Researcher: The target is a DUF424 domain-containing protein from Archaea, possibly one domain of a longer chain. The binder is a nanobody, and both chains are numbered sequentially from their first residue.
Target sequence: MLVRIHEVEQQGFKEIVVALCDTELIGKTLSDDFFVNPRFYQGEHLRNKRALDVIRGASMVNAIGNKSVSFLIKHGFVKENETVRIDGVMHAQIFVVEERRT
Starting nanobody: QVQLQESGGGLVQAGDSLRLSCTTSGSDFDVLNMGWFRQAPGEEREFGASINVNNGKEYADSVKGRFTISRDNAKNTVYLQMNSLKAEDTAVYYCAASLFFDLDEPGGVDYWGQGTQVTVSS

The two are predicted to dock like this:
Amino acid sequence: MLVRIHEVEQQGFKEIVVALCDTELIGKTLSDDFFVNPRFYQGEHLRNKRALDVIRGASMVNAIGNKSVSFLIKHGFVKENETVRIDGVMHAQIFVVEERRT
Amino acid sequence: QVQLQESGGGLVQAGDSLRLSCTTSGSDFDVLNMGWFRQAPGEEREFGASINVNNGKEYADSVKGRFTISRDNAKNTVYLQMNSLKAEDTAVYYCAASLFFDLDEPGGVDYWGQGTQVTVSS
Repeated sequence: MLVRIHEVEQQGFKEIVVALCDTELIGKTLSDDFFVNPRFYQGEHLRNKRALDVIRGASMVNAIGNKSVSFLIKHGFVKENETVRIDGVMHAQIFVVEERRT
Repeated sequence: QVQLQESGGGLVQAGDSLRLSCTTSGSDFDVLNMGWFRQAPGEEREFGASINVNNGKEYADSVKGRFTISRDNAKNTVYLQMNSLKAEDTAVYYCAASLFFDLDEPGGVDYWGQGTQVTVSS
């Protein structure tokens, strides 16, 4: 599972977008022209504890891949019935709530 | 800050084609859902077309089959190819972007361009 962190500054605040991707999917186009864009998804392998800390700090998580989405399901970030399948591959987009924003 | 710059507007005749371009400044293009909205004189800004970070596309019913949205990630640019133009397509066309939401109404837009005029005459 690759983890990519995107930081976007918005009016003095940082928004954190985290992309998760199974390594073998990078640069592929799935059905319906779904593009696994390396510019968005190409990141690094992280140890599970570090990956969880990154995900918990995210404003949004975008995941493609059965391993990547299963990681989110296993740790309670998304339910299986809240995911979609594209060419047999699971995809999920989730918002992560942070206490410091309230 | 994300900034959007439209180009390619102009005066054309009904039945003609026109291509609009929108270029982002900064490094954030790859995380943005992109789209085009339009505003005719005396009307509210309405959804035209959108393309998400995964190349997923949506169109308003009024333009479906005539307009095609695309993105060139290497050039940080989104395009709107407009074919079979009608007088009803006359409007200011706005490039739009969102970090989080699919673009289907103005309320979900995080960033707007300045707009480019498209005028379709007979």
What does the binding site look like?

Modeller: It is a mostly greasy surface with charged and polar spots. On the target, F34, F35, M60 and F95 sit in strands, with F40 and Y41 in a short helix. Around them lie R39, D33, E15 and Q10. The starting nanobody reaches this surface with all three CDRs. In CDR1, D30 forms a salt bridge with the target's R39, and V31 sits against H6 and F40. In CDR2, N54 contacts F34 and Y41 and hydrogen-bonds to F35 and Y41. In CDR3, L99 and F100 cover V8, E15, M60 and F95. All of this, structures and binding effects alike, is computed; none of it has been measured in a laboratory.

Researcher: I'll call the best design so far the parent. The first step is a single edit in CDR3, Y111→E. Should it go into the affinity-maturation round?

Modeller: Optional; predicted binding seems unaffected, so the parent stays. Y111 only grazes the target's V8, E9 and Q10, and E111 has no lasting contact. Probably little was there to lose.

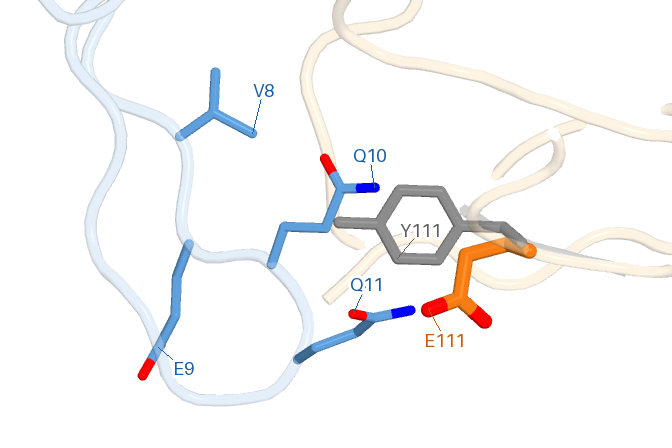
Y111→E near the target's V8, E9 and Q10, with the old side chain gray, the new one orange and the target's residues blue. Here and below, any dashes link polar atoms that lie close in one sampled model; only those that persist from model to model count as bonds in the text.

Researcher: Next is E58→N, in CDR2. Is it likely to strengthen binding?

Modeller: Yes, likely, by a plain margin in the predictions, and N58 joins the parent. Neither side chain holds a lasting contact with the target, so the contacts don't explain the gain. The edit does remove a negative charge, but any link to binding is a guess.

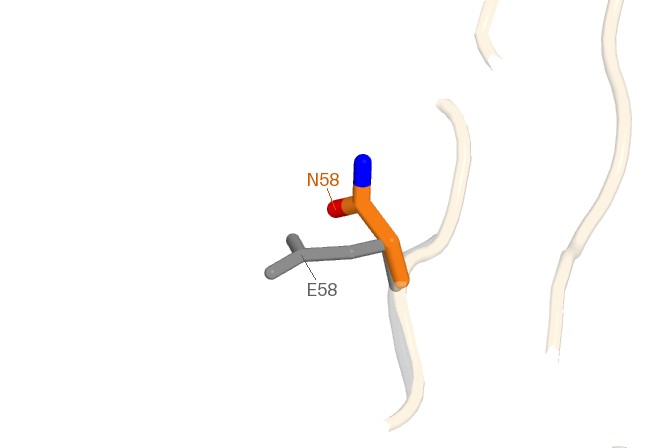
E58→N in CDR2, with no target residue close enough to be drawn.

Researcher: Quick sanity check on D110→Q, in CDR3: gain, loss, or wash?

Modeller: Wash, as modelled, and D110 stays. D110 hydrogen-bonds to the target's Q10, while Q110 only brushes it. V53 in CDR2 also picks up contact with F40, which may offset the lost bond.

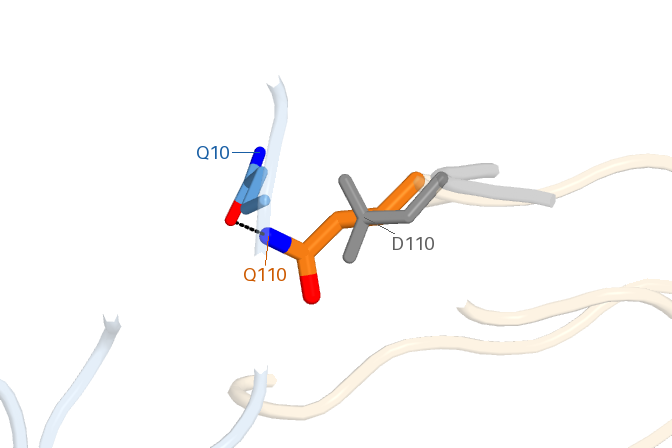
D110→Q beside the target's Q10.

Researcher: The next step joins D30→T in CDR1 to D110→E in CDR3. Rank the pair against the parent: which binds the target more strongly?

Modeller: The parent, by a large predicted margin, so neither edit is kept. T30 still touches the target's R39 but, having no charge, cannot keep D30's salt bridge. D28 forms a salt bridge with R39 instead and gives up its contact with V8. E110 loses the hydrogen bond to Q10, though the previous step suggests that bond alone matters little. The lost charge at 30 is a plausible cause, but the pair doesn't isolate it.

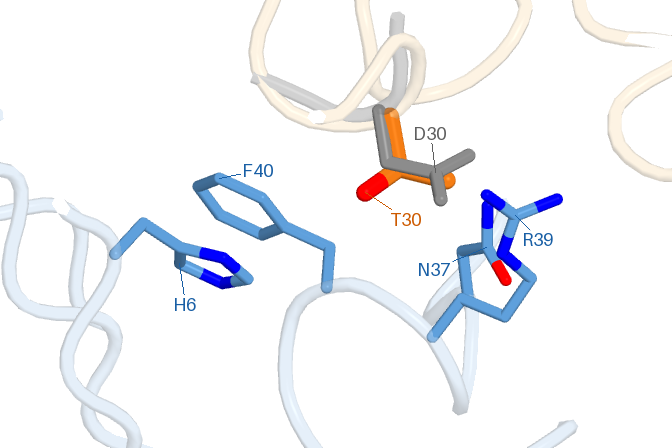
D30→T, one of the two edits in this step, near the target's H6, N37, R39 and F40.

Researcher: With respect to the target, does the F101→S variant, changed in CDR3, bind more tightly than the parent?

Modeller: Yes, it is predicted to bind more tightly, by a plain margin, and S101 is carried forward. F101 touches F95 in the starting design but has no lasting contact in the current parent, and S101 has none either. V53 gains contact with F40. Swapping an idle, greasy side chain for a small polar one may help, though the contacts don't prove it.

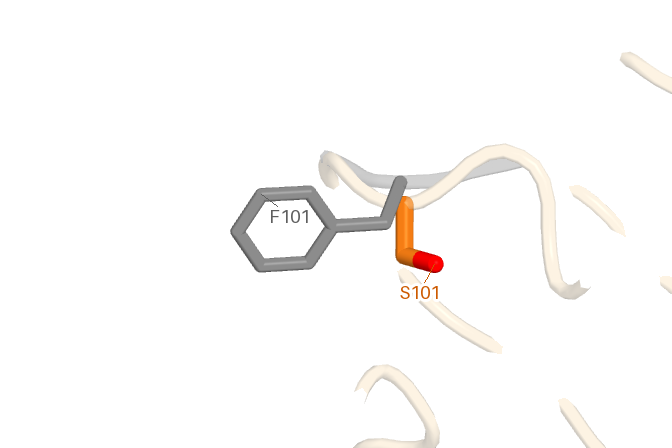
F101→S in CDR3, with no target residue close enough to be drawn.

Researcher: Now two CDR2 edits, V53→A + K57→L. Should they go into the affinity-maturation round?

Modeller: No; together they seem to undermine binding badly in the predictions, and the parent stands. V53 rests on the target's F40, and K57 forms a salt bridge with D33. The model can't place the variant reliably, so its new contacts are unknown. Alanine is smaller than valine and leucine can't pair with D33, so either edit could contribute.

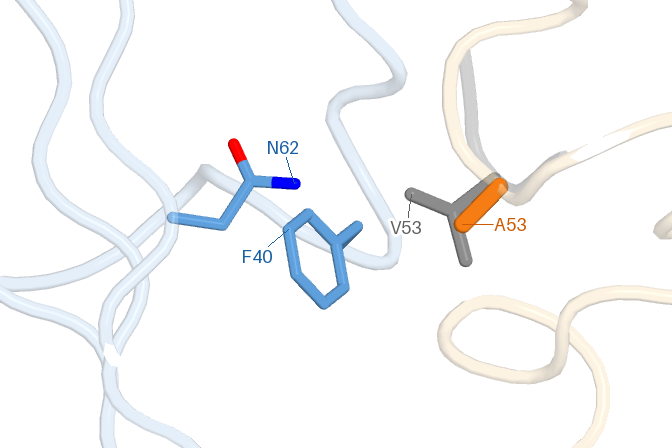
V53→A near the target's F40 and N62, with the variant laid onto the earlier design's pose.

Researcher: Is N54→V + L99→I, one edit in CDR2 and one in CDR3, likely to strengthen binding?

Modeller: No, it probably weakens it, and by a lot; the parent is unchanged. N54 touches F34 and Y41, its side chain hydrogen-bonds to F35's backbone and to Y41, and its own backbone bonds to F35's. L99 sits against V8 and E15. The variant has no trustworthy placement. Valine can't make the asparagine side chain's hydrogen bonds, a likely part of the problem, but L99→I may share the blame.

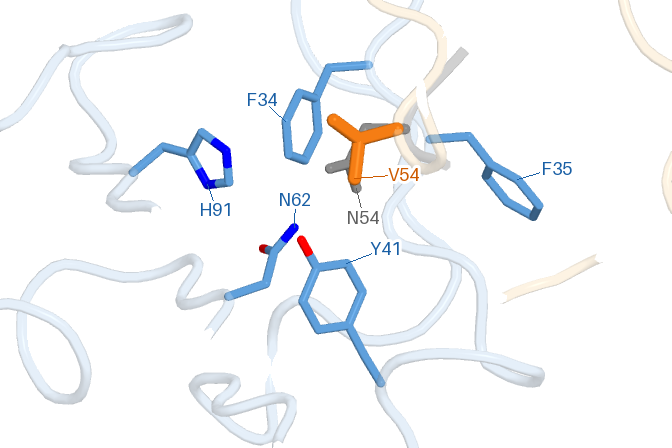
N54→V near the target's F34, F35, Y41, N62 and H91.

Researcher: Quick sanity check on N54→L + N55→H, neighbours in CDR2: gain, loss, or wash?

Modeller: Loss, a large one by prediction, so both asparagines stay. In the parent, N54 makes the bonds just described, and N55 hydrogen-bonds to D33, both side chain and backbone. The variant's pose is again too uncertain to read. Leucine can't replace N54's side-chain hydrogen bonds, but the separate effect of N55→H is unknown.

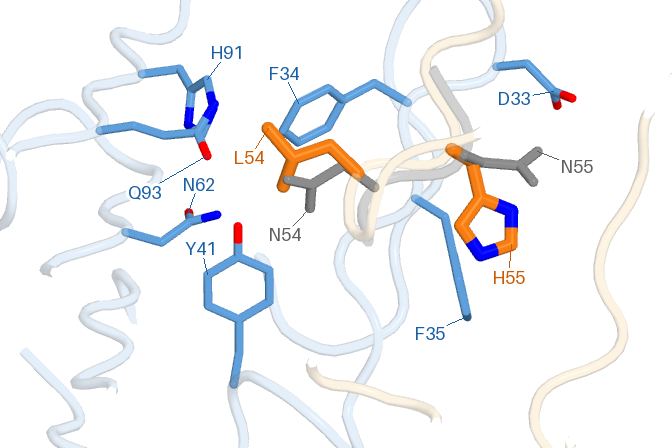
N54→L and N55→H near the target's D33, F34, F35 and Y41, with the variant laid onto the earlier design's pose.

Researcher: Rank V31→Q + L99→E, in CDR1 and CDR3, against the parent: which binds the target more strongly?

Modeller: The parent, by a wide predicted margin, and it remains in place. V31 lies against the target's H6 and F40, and L99 against V8 and E15. No reliable pose exists for the variant. Both edits put polar groups where greasy ones were, and E99 would bring a negative charge towards the negative E15. Which edit costs more can't be told.

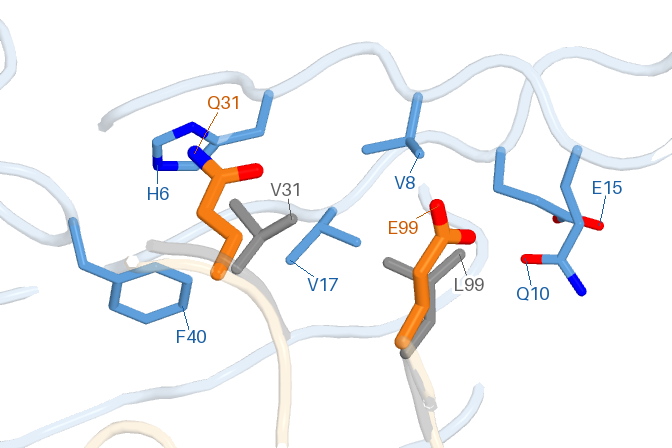
V31→Q and L99→E near the target's H6, V8, E15 and F40, with the variant laid onto the earlier design's pose.

Researcher: Y111→E comes up again, now on a parent carrying N58 and S101. Does this variant bind the target more tightly than the parent?

Modeller: No, predicted binding is essentially unchanged, and Y111 stays. The tyrosine makes only light contact with E9 and Q10, and the glutamate makes none that lasts. As before, a weak contact seems cheap to lose.

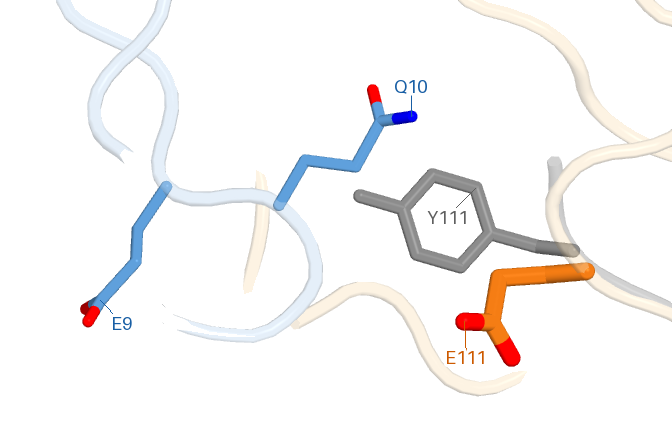
Y111→E, tried on the newer parent, near the target's E9 and Q10.

Researcher: Should N55→G in CDR2 + F100→L in CDR3 go into the affinity-maturation round?

Modeller: No; the pair seems to undermine binding, a plain loss in the predictions, and isn't kept. G55 has no side chain to hydrogen-bond with D33 and merely brushes it. L100 keeps M60 and F95, drops E15 and S59, and gains V17 and F40. Losing N55's bonds or F100's aromatic ring could each matter; the step doesn't separate them.

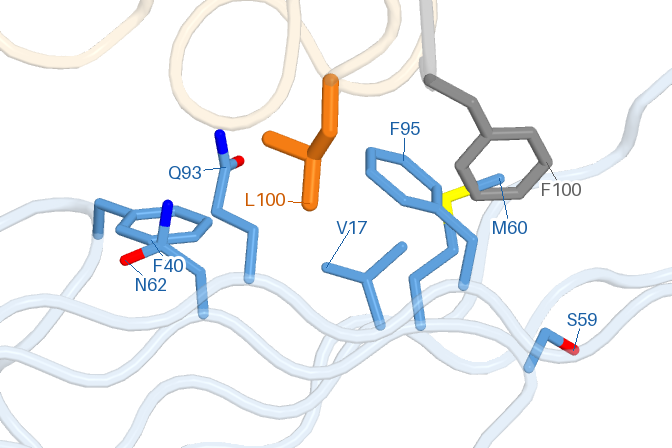
F100→L near the target's V17, F40, S59, M60 and F95.

Researcher: Is V31→M + N54→Q, in CDR1 and CDR2, likely to strengthen binding?

Modeller: No, it probably weakens it severely, so the parent holds. V31 touches H6 and F40, while N54 has its contacts and hydrogen bonds around F34, F35 and Y41. The variant can't be placed with confidence. Glutamine keeps asparagine's amide but is longer, so it may not fit the same spot; methionine is also bulkier than valine, and the two effects are entangled.

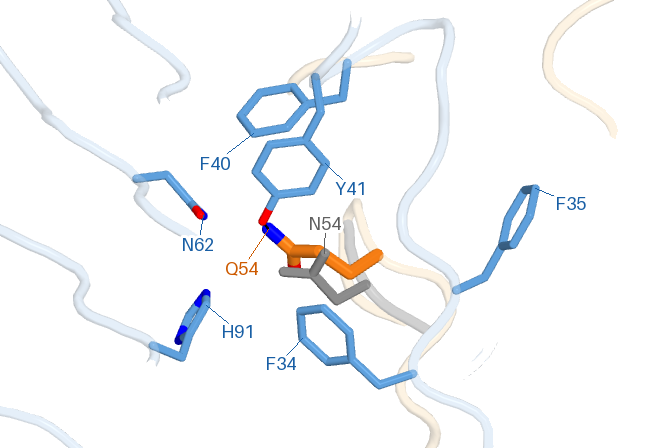
N54→Q near the target's F34, F35, F40 and Y41.

Researcher: Quick sanity check on L32→F in CDR1 + G56→V in CDR2: gain, loss, or wash?

Modeller: Gain, a plain one by prediction, and both edits enter the parent. L32 and G56 have no lasting target contact. F32 now sits against V8 and V56 against F34, while Y111 gains contact and a hydrogen bond with Q10. F100 gives up S59. The added greasy contact is a reasonable explanation, but the credit can't be divided between the edits.

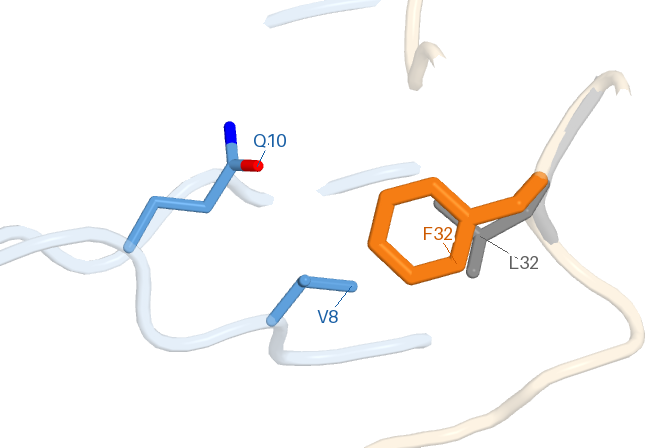
L32→F near the target's V8 and Q10.

Researcher: Rank V53→S + N54→I, both in CDR2, against this new parent: which binds the target more strongly?

Modeller: The parent, by a large modelled margin, and it is retained. The variant's whole pose shifts. S53 leaves F40 and hydrogen-bonds to N62 and Q93, while I54 moves onto H91, A92 and Q93. D30 leaves R39, V31 leaves H6 and F100 leaves M60. Isoleucine can't make N54's side-chain hydrogen bonds, which may help unseat the loop, but V53→S is mixed in.

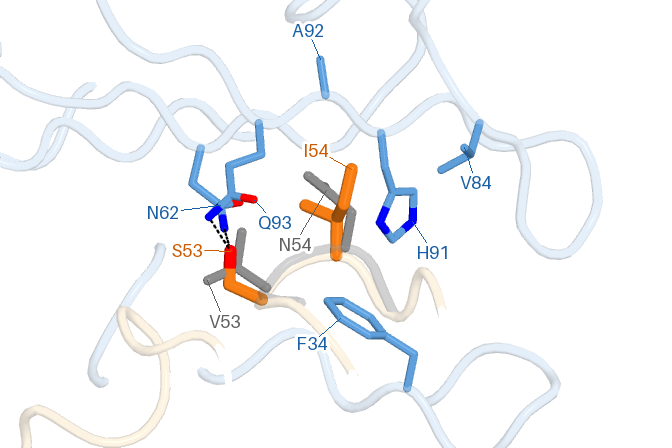
V53→S and N54→I near the target's N62, H91, A92 and Q93, with the old binder laid onto the new pose.

Researcher: With respect to the target, does the F32→D variant, changed in CDR1, bind more tightly than the parent?

Modeller: No; predicted binding is far weaker, and F32 stays. F32 rests against V8, and the aspartate variant has no dependable pose. This is a single edit, so the loss belongs to it. A charged side chain is probably a poor substitute for an aromatic one beside a greasy valine.

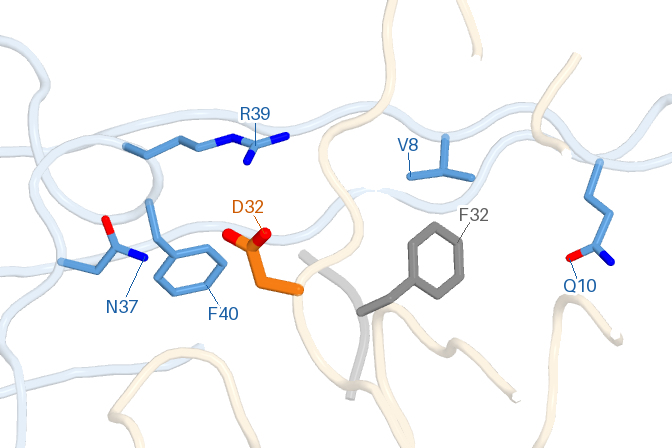
F32→D near the target's V8, Q10, R39 and F40.

Researcher: Should N55→Y, in CDR2, go into the affinity-maturation round?

Modeller: Optional; binding seems unaffected in the predictions, so N55 stays. In this parent N55 only lightly touches D33 and F35, and its earlier hydrogen bonds to D33 are no longer seen. Y55 settles against F35, but that extra aromatic contact apparently adds little.

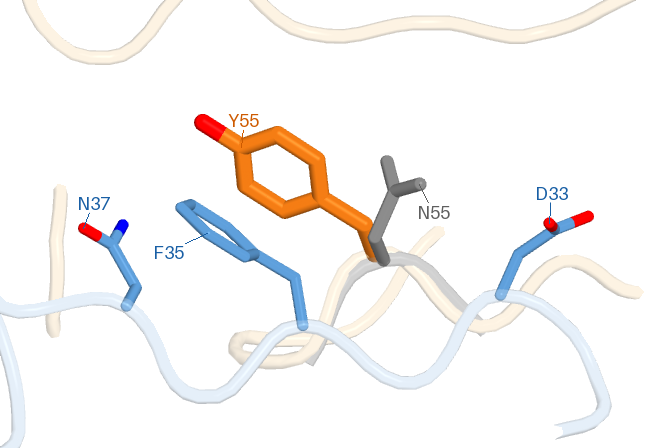
N55→Y near the target's D33, F35 and N37.

Researcher: And N54→I by itself: is it likely to strengthen binding?

Modeller: No, it probably weakens it greatly, and N54 remains. I54 keeps the backbone-to-backbone hydrogen bond with F35 and contact with Y41, and gains H91. It loses F34 and the side-chain hydrogen bonds to F35's backbone and to Y41. Q10's hydrogen bond passes from Y111 to D110. With no second edit involved, the loss of N54's polar side chain is the likeliest reason.

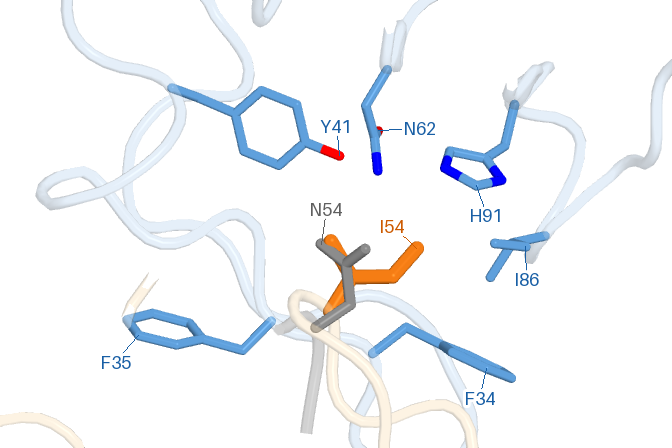
N54→I near the target's F34, F35, Y41 and H91.

Researcher: Where does that leave the best design?

Modeller: With the parent that carries E58→N, F101→S, L32→F and G56→V. It is predicted to bind far better than the starting nanobody, with a confidently modelled interface.
Final nanobody: QVQLQESGGGLVQAGDSLRLSCTTSGSDFDVFNMGWFRQAPGEEREFGASINVNNVKNYADSVKGRFTISRDNAKNTVYLQMNSLKAEDTAVYYCAASLFSDLDEPGGVDYWGQGTQVTVSS

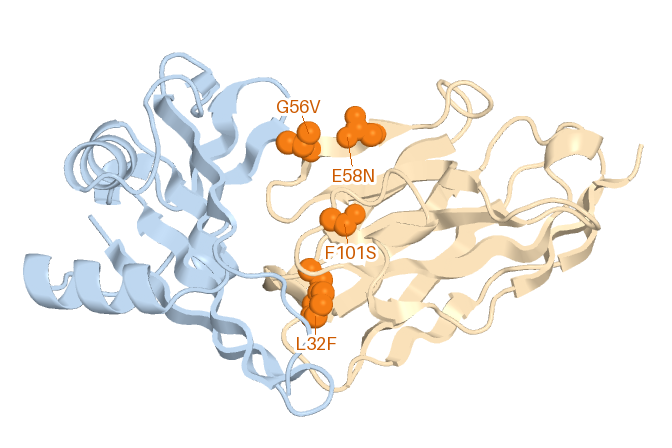
The whole final complex, with the target pale blue, the binder pale orange and the side chains that differ from the start shown as orange spheres.

Researcher: So what does this target want from a binder?

Modeller: The predictions favor asparagine at 54 above all. V, L, Q and I all fail there, and isoleucine fails even alone, so a greasy side chain that merely fills the space isn't enough. Position 32 clearly rejects aspartate and seems to suit phenylalanine against V8, though that edit arrived together with V56, which sits against F34.

Around these, the safer choice is to keep D30 for R39, V31 and V53 for F40, L99 for V8 and E15, and F100 for M60 and F95. Their replacements all did worse, but always alongside another edit, so those lessons are tentative. The same goes for K57 and its salt bridge with D33.

Some positions look forgiving. N55 tolerates tyrosine, D110 tolerates glutamine, and Y111 tolerated glutamate before it gained its hydrogen bond to Q10; it hasn't been retested since. Where a side chain has no lasting target contact, as at 58 and 101, a small polar residue is worth trying. Avoid putting charge against the greasy patch, and avoid trading N54's hydrogen bonds for bulk.